Biochemist: The target is aminopyrimidine aminohydrolase: MSAFAAISGQGKNLPSSLKGSGMTSSFETLKSRNSREWQAYRNHEFVCRLGAGTLSEEAFRHYLKQDYLFLVEFARAWGLAVYKSRDLDEIRQGLESLKAIVEVEIGLHVGYCAEWGIPEKALADVPPSSATLAYTDYVLETGLHGDLTDLHVALAPCIIGYGEIALWLQAQPFLKMDGNPYAAWIEMYASADYQALVRSEIEWLDRRLAGLDEPAISRLSRIFANATRLEADFWQMGLDLT

The starting minibinder is: DELFDEWKRVFKEATDAILDAKSKGTEDYGGYTKAEVEALLAKAVRLAGRPDLANDVDFLWRMAT

Predicted structure:
Amino acid sequence: MSAFAAISGQGKNLPSSLKGSGMTSSFETLKSRNSREWQAYRNHEFVCRLGAGTLSEEAFRHYLKQDYLFLVEFARAWGLAVYKSRDLDEIRQGLESLKAIVEVEIGLHVGYCAEWGIPEKALADVPPSSATLAYTDYVLETGLHGDLTDLHVALAPCIIGYGEIALWLQAQPFLKMDGNPYAAWIEMYASADYQALVRSEIEWLDRRLAGLDEPAISRLSRIFANATRLEADFWQMGLDLT
Amino acid sequence: DELFDEWKRVFKEATDAILDAKSKGTEDYGGYTKAEVEALLAKAVRLAGRPDLANDVDFLWRMAT
């Protein structure tokens, strides 16, 4: 469950001038260049079983524990975004994201974990899986050594992908909402509030990518591919209980 | 179970073909015709327990993309 969707309505999203030019690089450019990696992430067995209601509860609990650890580092990533911002508007945007995670989303996640039999005290002692460390380290190192756009590209599979996964699952013939213990997860990321956050992030990326030359797009594409693979590995860690 | 594994294999075969065509900018679906891709998608829908949706071509393509 993500408080991001509940709070994003206060964010400032400047309208972008969207043209139907197939020559302009965009977030879709990153996806299309890495479509096999993206499908491995979005269509992962963990995701499909979650939508069908057949994912083992043990796998979901393991995922929830590791996702708590990810959320803490995700907050650090938005702190880094604030540091890397070029002006007050970008600083305010990063601050709103950081505040939402620290003051709302983590608390909601802790509550959701408790509903799944994981008390708050246990979360403090969760050892990180190697997949969790690989992903969180990659995001933070990318942001430390790169610029704000690099960091946003590394975060995009997480932010945008969860929203796409929820909508994709809702379009699947195997979808089972009735009696599915995971239905709340799907509803949260398909919600209008979360989808608005996804659209805002896509628009932000589209503006930053539009003027970039091929070497820059190629570099960002590599970051996107790496982060996308790490997301698929995170799903697999949940299935494997590693 | 066996049905989920079969669904996964059939669905992946269809979506791989679609991705191949998209990357080439053609209707060359990795050696399948468009009709053959639609047949794979319909099979995946039946394996998912929704034979009522197997003939809805618009649904098949929405599911795959």

All structures and binding effects here are computed estimates, untested by experiment.

With M63F in the binder, is binding tightened or loosened?

Structural biologist: Loosened, the prediction says. M63 rests against target P173 and makes a backbone hydrogen bond to target Q172. With the rigid ring in its place, no reliable bound arrangement emerges, so the cause is unclear. The start remains the running best.

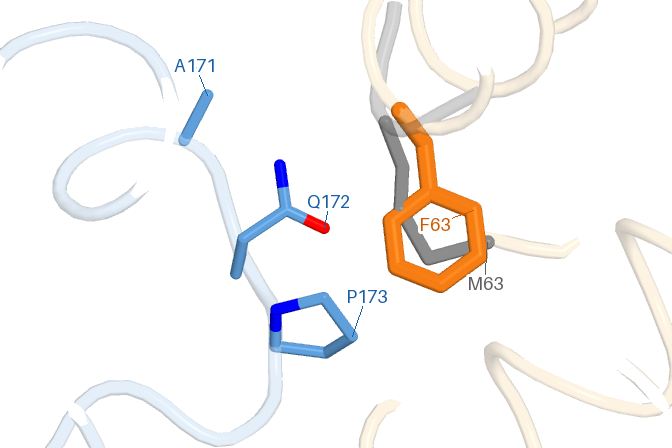
M63F near target A171, Q172 and P173, with the old side chain gray, the new one orange and target residues blue. Here and below, any dashes link polar atoms that lie close in one sampled model; the text counts only contacts that most of the models share.

Biochemist: Suppose we introduce F4S+R50M. What happens to binding?

Structural biologist: Predicted binding decreases. F4, on the binder's first helix, lies against target E45, C48 and R49, while loop residue R50 touches target P173. The variant cannot be placed confidently. Serine probably gives up the ring's packing, but either substitution could be responsible.

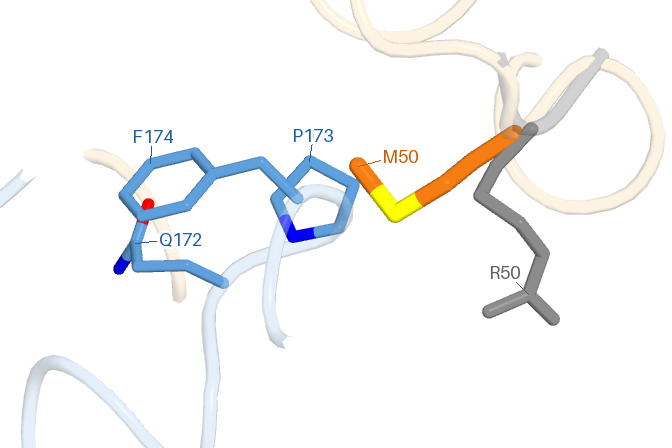
R50M overlaid on the earlier pose, near target Q172, P173 and F174.

Biochemist: What's A48E+F59L likely to do?

Structural biologist: Likely diminish binding, as modeled. Binder A48 nestles against target P173 and F174, and binder F59 meets the same proline. A charged glutamate may suit that nonpolar patch poorly, though the variant's placement is uncertain and leucine could contribute.

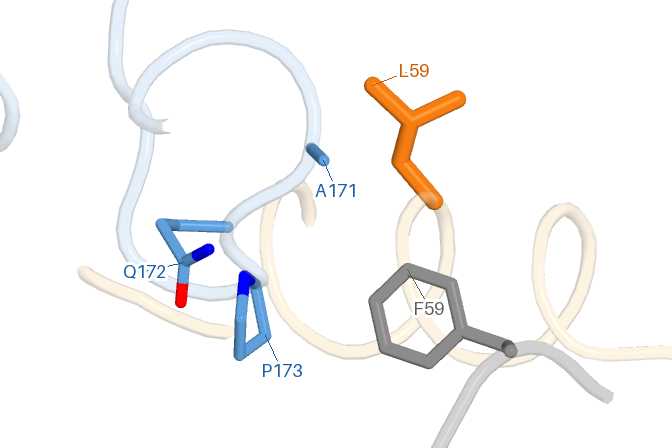
F59L overlaid on the earlier pose, near target A171, Q172 and P173.

Biochemist: Does L19F+A48Y cost us anything?

Structural biologist: Yes, predicted binding falls. Binder L19 sits against target S35, R36 and Q39, and binder A48 against target P173 and F174. Both become bulkier, so crowding is plausible, but there is no dependable complex to check.

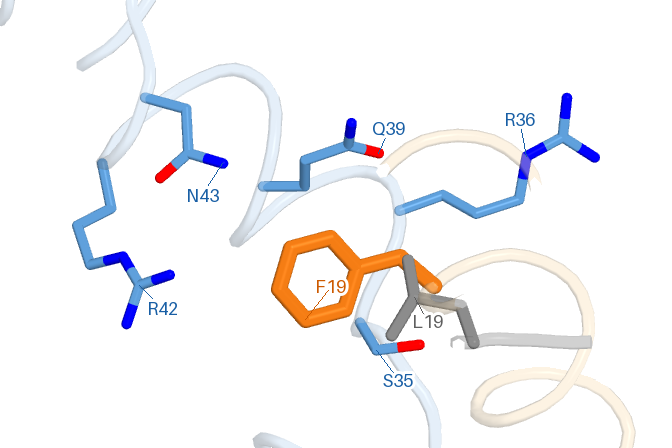
L19F beside target S35, R36, Q39, R42 and N43.

Biochemist: With L19I+S23E, is binding tightened or loosened?

Structural biologist: Greatly tightened, by the look of the prediction. Binder I19 keeps leucine's contacts with target S35, R36 and Q39. Binder S23 has no steady partner, whereas E23 forms a salt bridge with target R36, and binder D20 gains one too. Pairing acids with that arginine plausibly helps, although this step doesn't separate the substitutions. Both enter the running best.

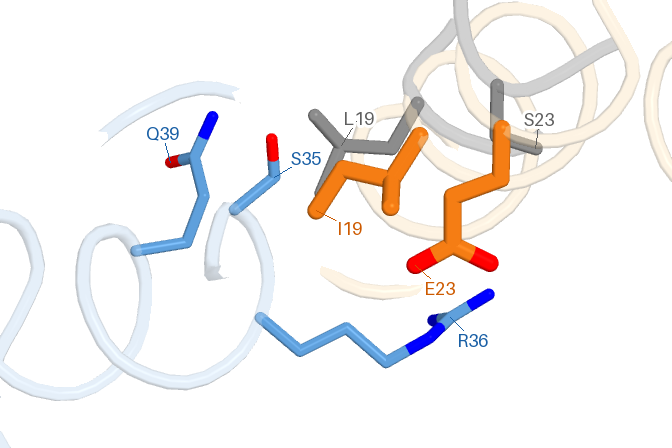
L19I+S23E beside target S35, R36 and Q39.

Biochemist: If we then introduce I19E, what happens?

Structural biologist: Computed binding decreases sharply, with no convincing docked position. Glutamate could in principle pair with target R36, but it presumably sacrifices isoleucine's packing and adds charge beside the binder's acidic D16, D20 and E23. I19 stays.

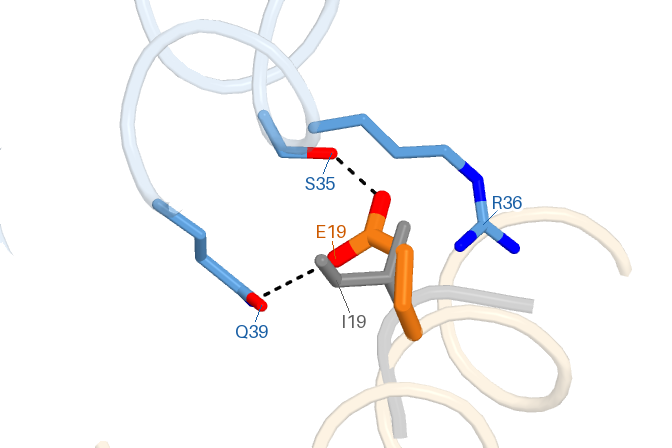
I19E beside target S35, R36 and Q39.

Biochemist: What's F59L likely to do on its own?

Structural biologist: It's expected to diminish binding. F59, on the binder's third helix, reaches target P173, while leucine holds no lasting contact. Aromatic rings stack well against proline, which may be what is missing. F59 stays.

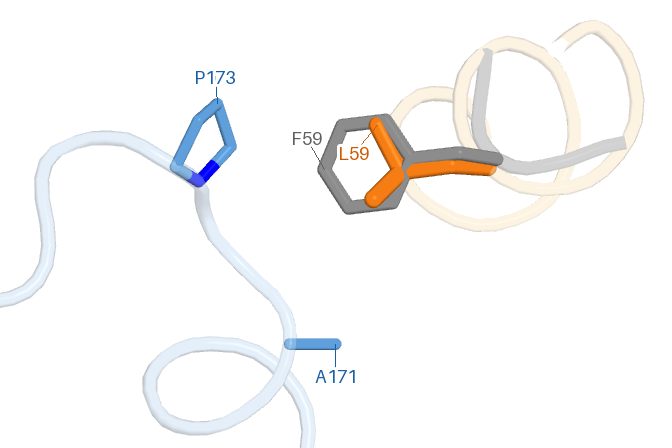
F59L near target A171 and P173.

Biochemist: Does F11M+I19L cost any binding?

Structural biologist: Yes, modeled binding drops, so neither is kept. Binder M11 lacks phenylalanine's contact with target W168, and binder L19 touches target R36 and Q39 but no longer S35. Binder M63 also loses a backbone hydrogen bond to target W168. The cost can't be assigned to one substitution.

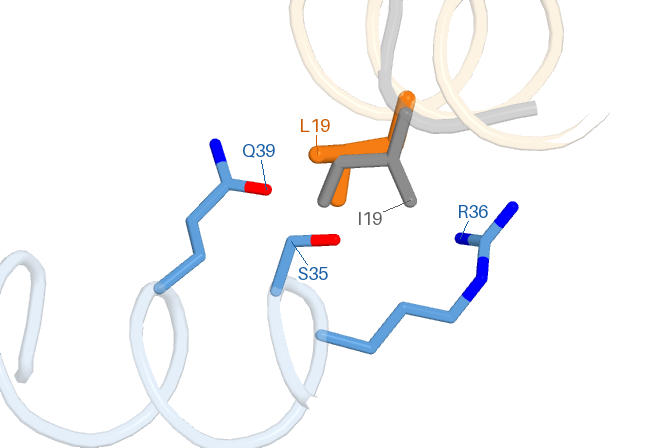
I19L beside target S35, R36 and Q39.

Biochemist: Does K8L+M63F tighten or loosen binding?

Structural biologist: It tightens predicted binding, and the pair joins the running best. Binder position 8 trades a salt bridge with target E45 for packing against E45 and C48. Binder F63 keeps the backbone hydrogen bonds to target W168 and Q172 and leans on Q172 as well as P173.

Elsewhere, binder F4 adds contacts with target A52 and F174, binder D5 replaces D1 as the partner of target R49, and binder D16 loses its bridge to target R36. Since M63F alone hurts the starting design, the gain may come from K8L or depend on the changed background.

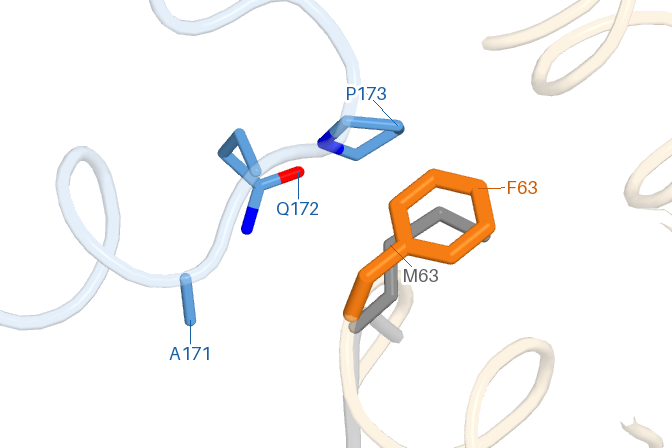
M63F near target A171, Q172 and P173.

Biochemist: Say we introduce V45S. What happens to binding?

Structural biologist: It decreases steeply in the prediction, and the binder has no trustworthy placement. V45, on its second helix, only grazes target P173, which hardly explains so large an effect. Perhaps valine also supports the binder's own fold. It stays.

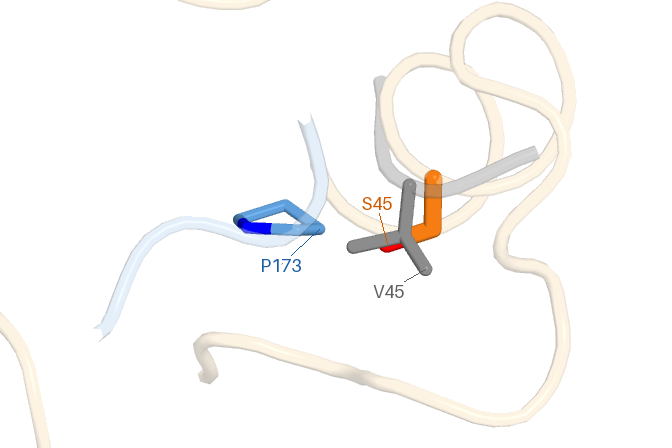
V45S overlaid on the earlier pose, near target P173.

Biochemist: What's W7Y likely to do?

Structural biologist: Likely enhance binding, by a large computed margin, so it enters the running best. Binder W7 touches target C48 and F174, whereas Y7 touches only F174. The contacts don't explain the gain, though the smaller ring may fit more comfortably.

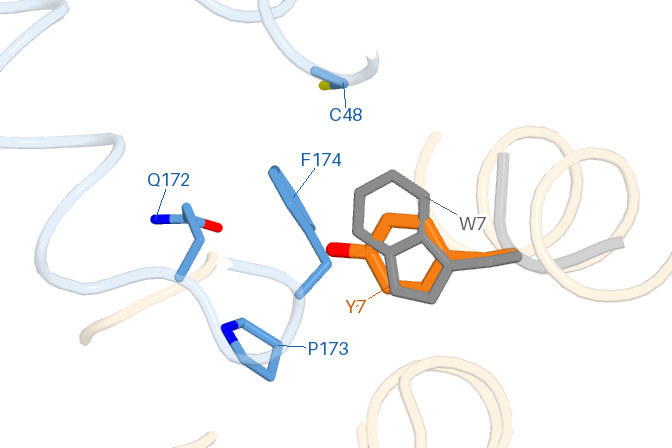
W7Y among target C48, Q172, P173 and F174.

Biochemist: Does F4W+F63L cost us anything?

Structural biologist: Yes, a great deal of predicted binding. Binder W4 gains a hydrogen bond to target T54 but leaves target C48. Binder L63 still touches target Q172 and P173, without the backbone hydrogen bonds. Binder F11, T15 and V45 lose contacts with target N43, Q39 and P173 respectively, and binder D5 sits near the like-charged target E45. That suggests the pair unsettles the wider interface, and neither is kept.

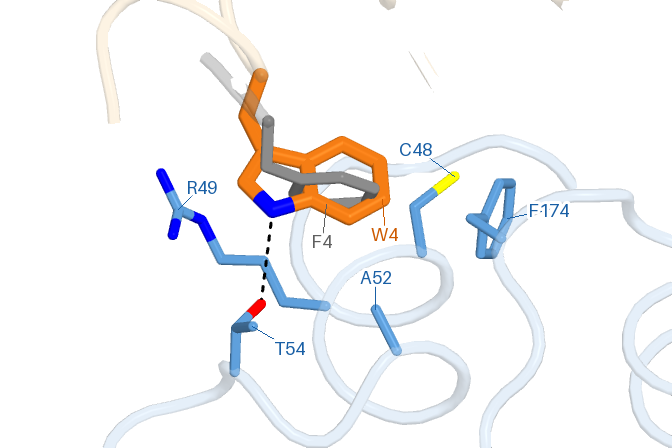
F4W among target C48, R49, A52, T54 and F174.

Biochemist: With F11K+D16Y, is binding tightened or loosened?

Structural biologist: Much loosened, going by the prediction. Binder F11 lies against target N43 and W168, while binder D16 just brushes target Q39. A charge beside the tryptophan or a bulky tyrosine could each be unwelcome, but without a reliable complex that is conjecture. The running best stands.

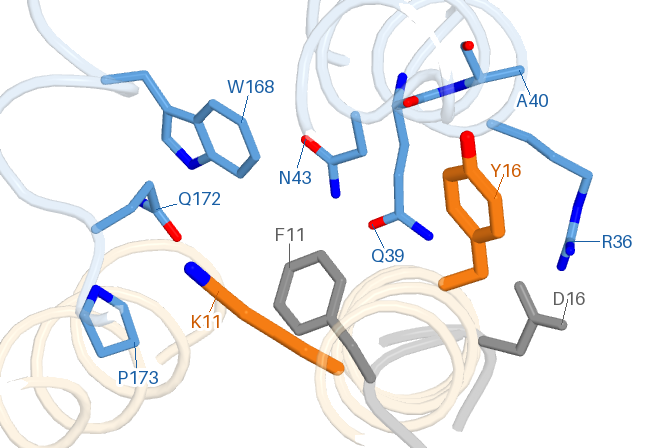
F11K+D16Y overlaid on the earlier pose, near target R36, Q39, N43 and W168.

Biochemist: What happens if we introduce I19T?

Structural biologist: Predicted binding stays about level. Threonine keeps the packing against target S35 and R36 and hydrogen bonds to target Q39, where isoleucine simply packs. Binder T15 exchanges its backbone hydrogen bond to Q39 for another hydrogen bond to that residue. Threonine branches like isoleucine, which may preserve the fit. The running best retains I19.

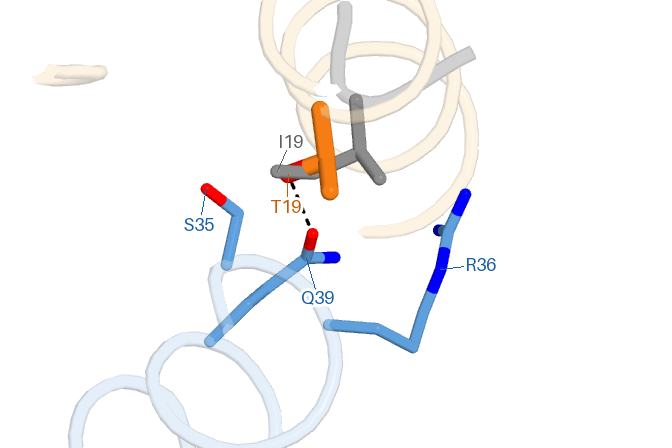
I19T beside target S35, R36 and Q39.

Biochemist: What's F11S+D52E likely to do?

Structural biologist: Likely little, as modeled, and neither is carried forward. Binder S11 gives up the contacts with target N43 and W168, while binder Y7 picks up target P173. Binder loop position 52 has no steady target contact with either acid. The ring at 11 therefore seems dispensable in this setting.

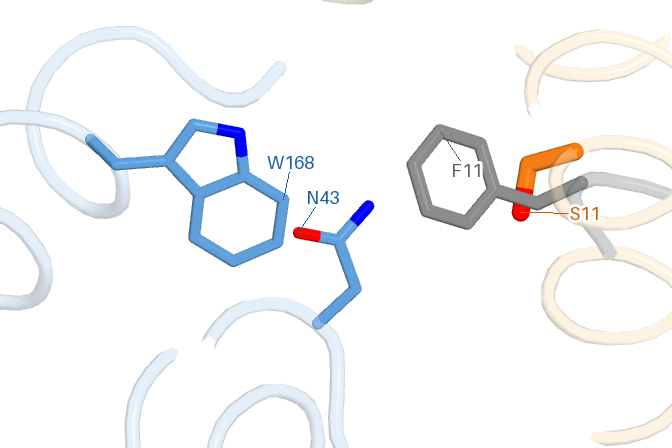
F11S near target N43 and W168.

Biochemist: Does L8M+E23Q cost any binding?

Structural biologist: Yes, computed binding weakens. Binder M8 covers target E45 and C48 as leucine does, but binder Q23 offers target R36 a hydrogen bond in place of a salt bridge. Binder T15 also loses its backbone bond to target Q39. The missing charge is a plausible cause, though it isn't isolated. L8 and E23 stay.

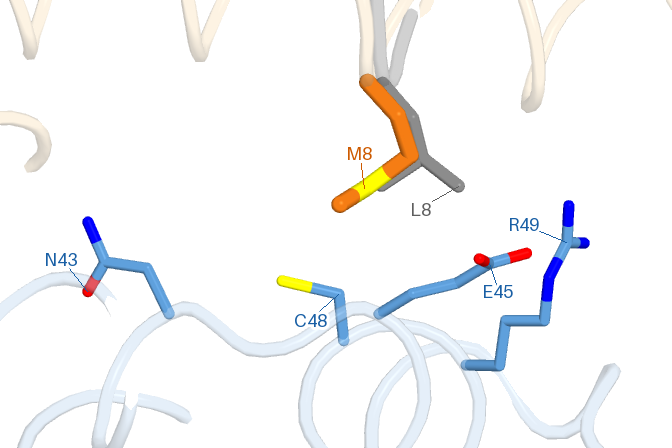
L8M near target N43, E45, C48 and R49.

Biochemist: With D5W+E23T, is binding tightened or loosened?

Structural biologist: Greatly loosened, by the look of the model. Binder position 5 swaps its salt bridge with target R49 for packing against target E45, and binder T23 no longer reaches target R36. The backbone bond between binder T15 and target Q39 goes too. Losing charge pairs at both ends of the helix probably outweighs the new packing.

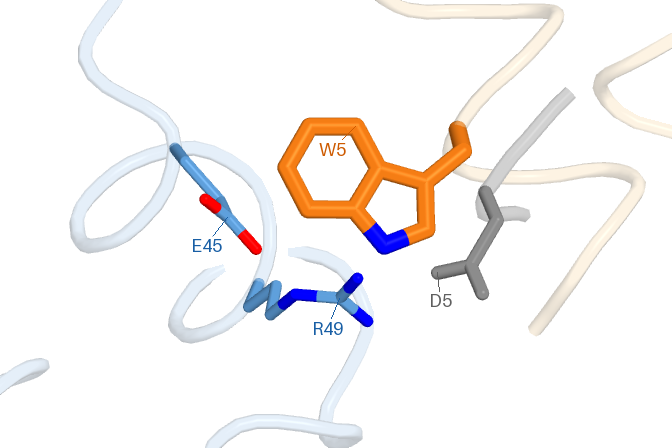
D5W near target E45 and R49.

Biochemist: Which design comes out best overall?

Structural biologist: The one carrying W7Y+K8L+L19I+S23E+M63F. It has a confidently modeled interface and is predicted to bind far better than the start: DELFDEYLRVFKEATDAIIDAKEKGTEDYGGYTKAEVEALLAKAVRLAGRPDLANDVDFLWRFAT

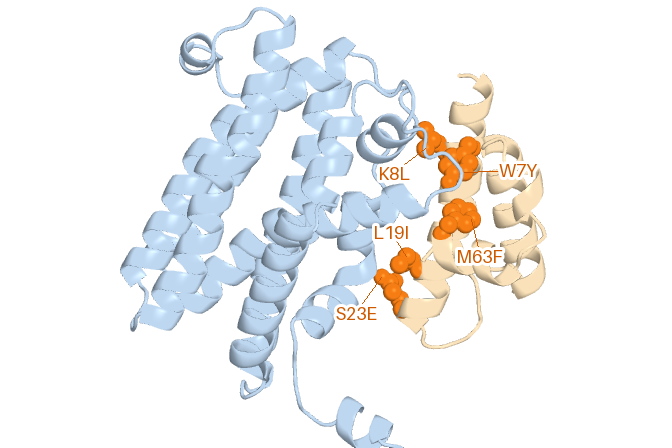
The whole final complex, with the target pale blue, the binder pale orange and side chains that differ from the start as orange spheres.

Biochemist: So what does this target want from a binder?

Structural biologist: The predictions favor a first helix with acids at both ends: D1 and D5 facing target R49, and D20 and E23 facing target R36. Along that helix, they favor nonpolar F4 and L8 around target C48, tyrosine over tryptophan at 7 against target F174, and a compact, branched isoleucine or threonine at 19 beside target S35, R36 and Q39.

Target P173 anchors the other patch, surrounded by binder V45, A48, R50, F59 and F63. Valine at 45 and the aromatic ring at 59 have direct support from single substitutions, while F63, with its backbone hydrogen bonds, is favored only in combination. Binder position 11 appears to tolerate serine.

The predictions argue against glutamate at 19, serine at 45 and leucine at 59. Less firmly, because those substitutions come in pairs, they also discourage removing the acids at 5 and 23, replacing F4 or enlarging A48.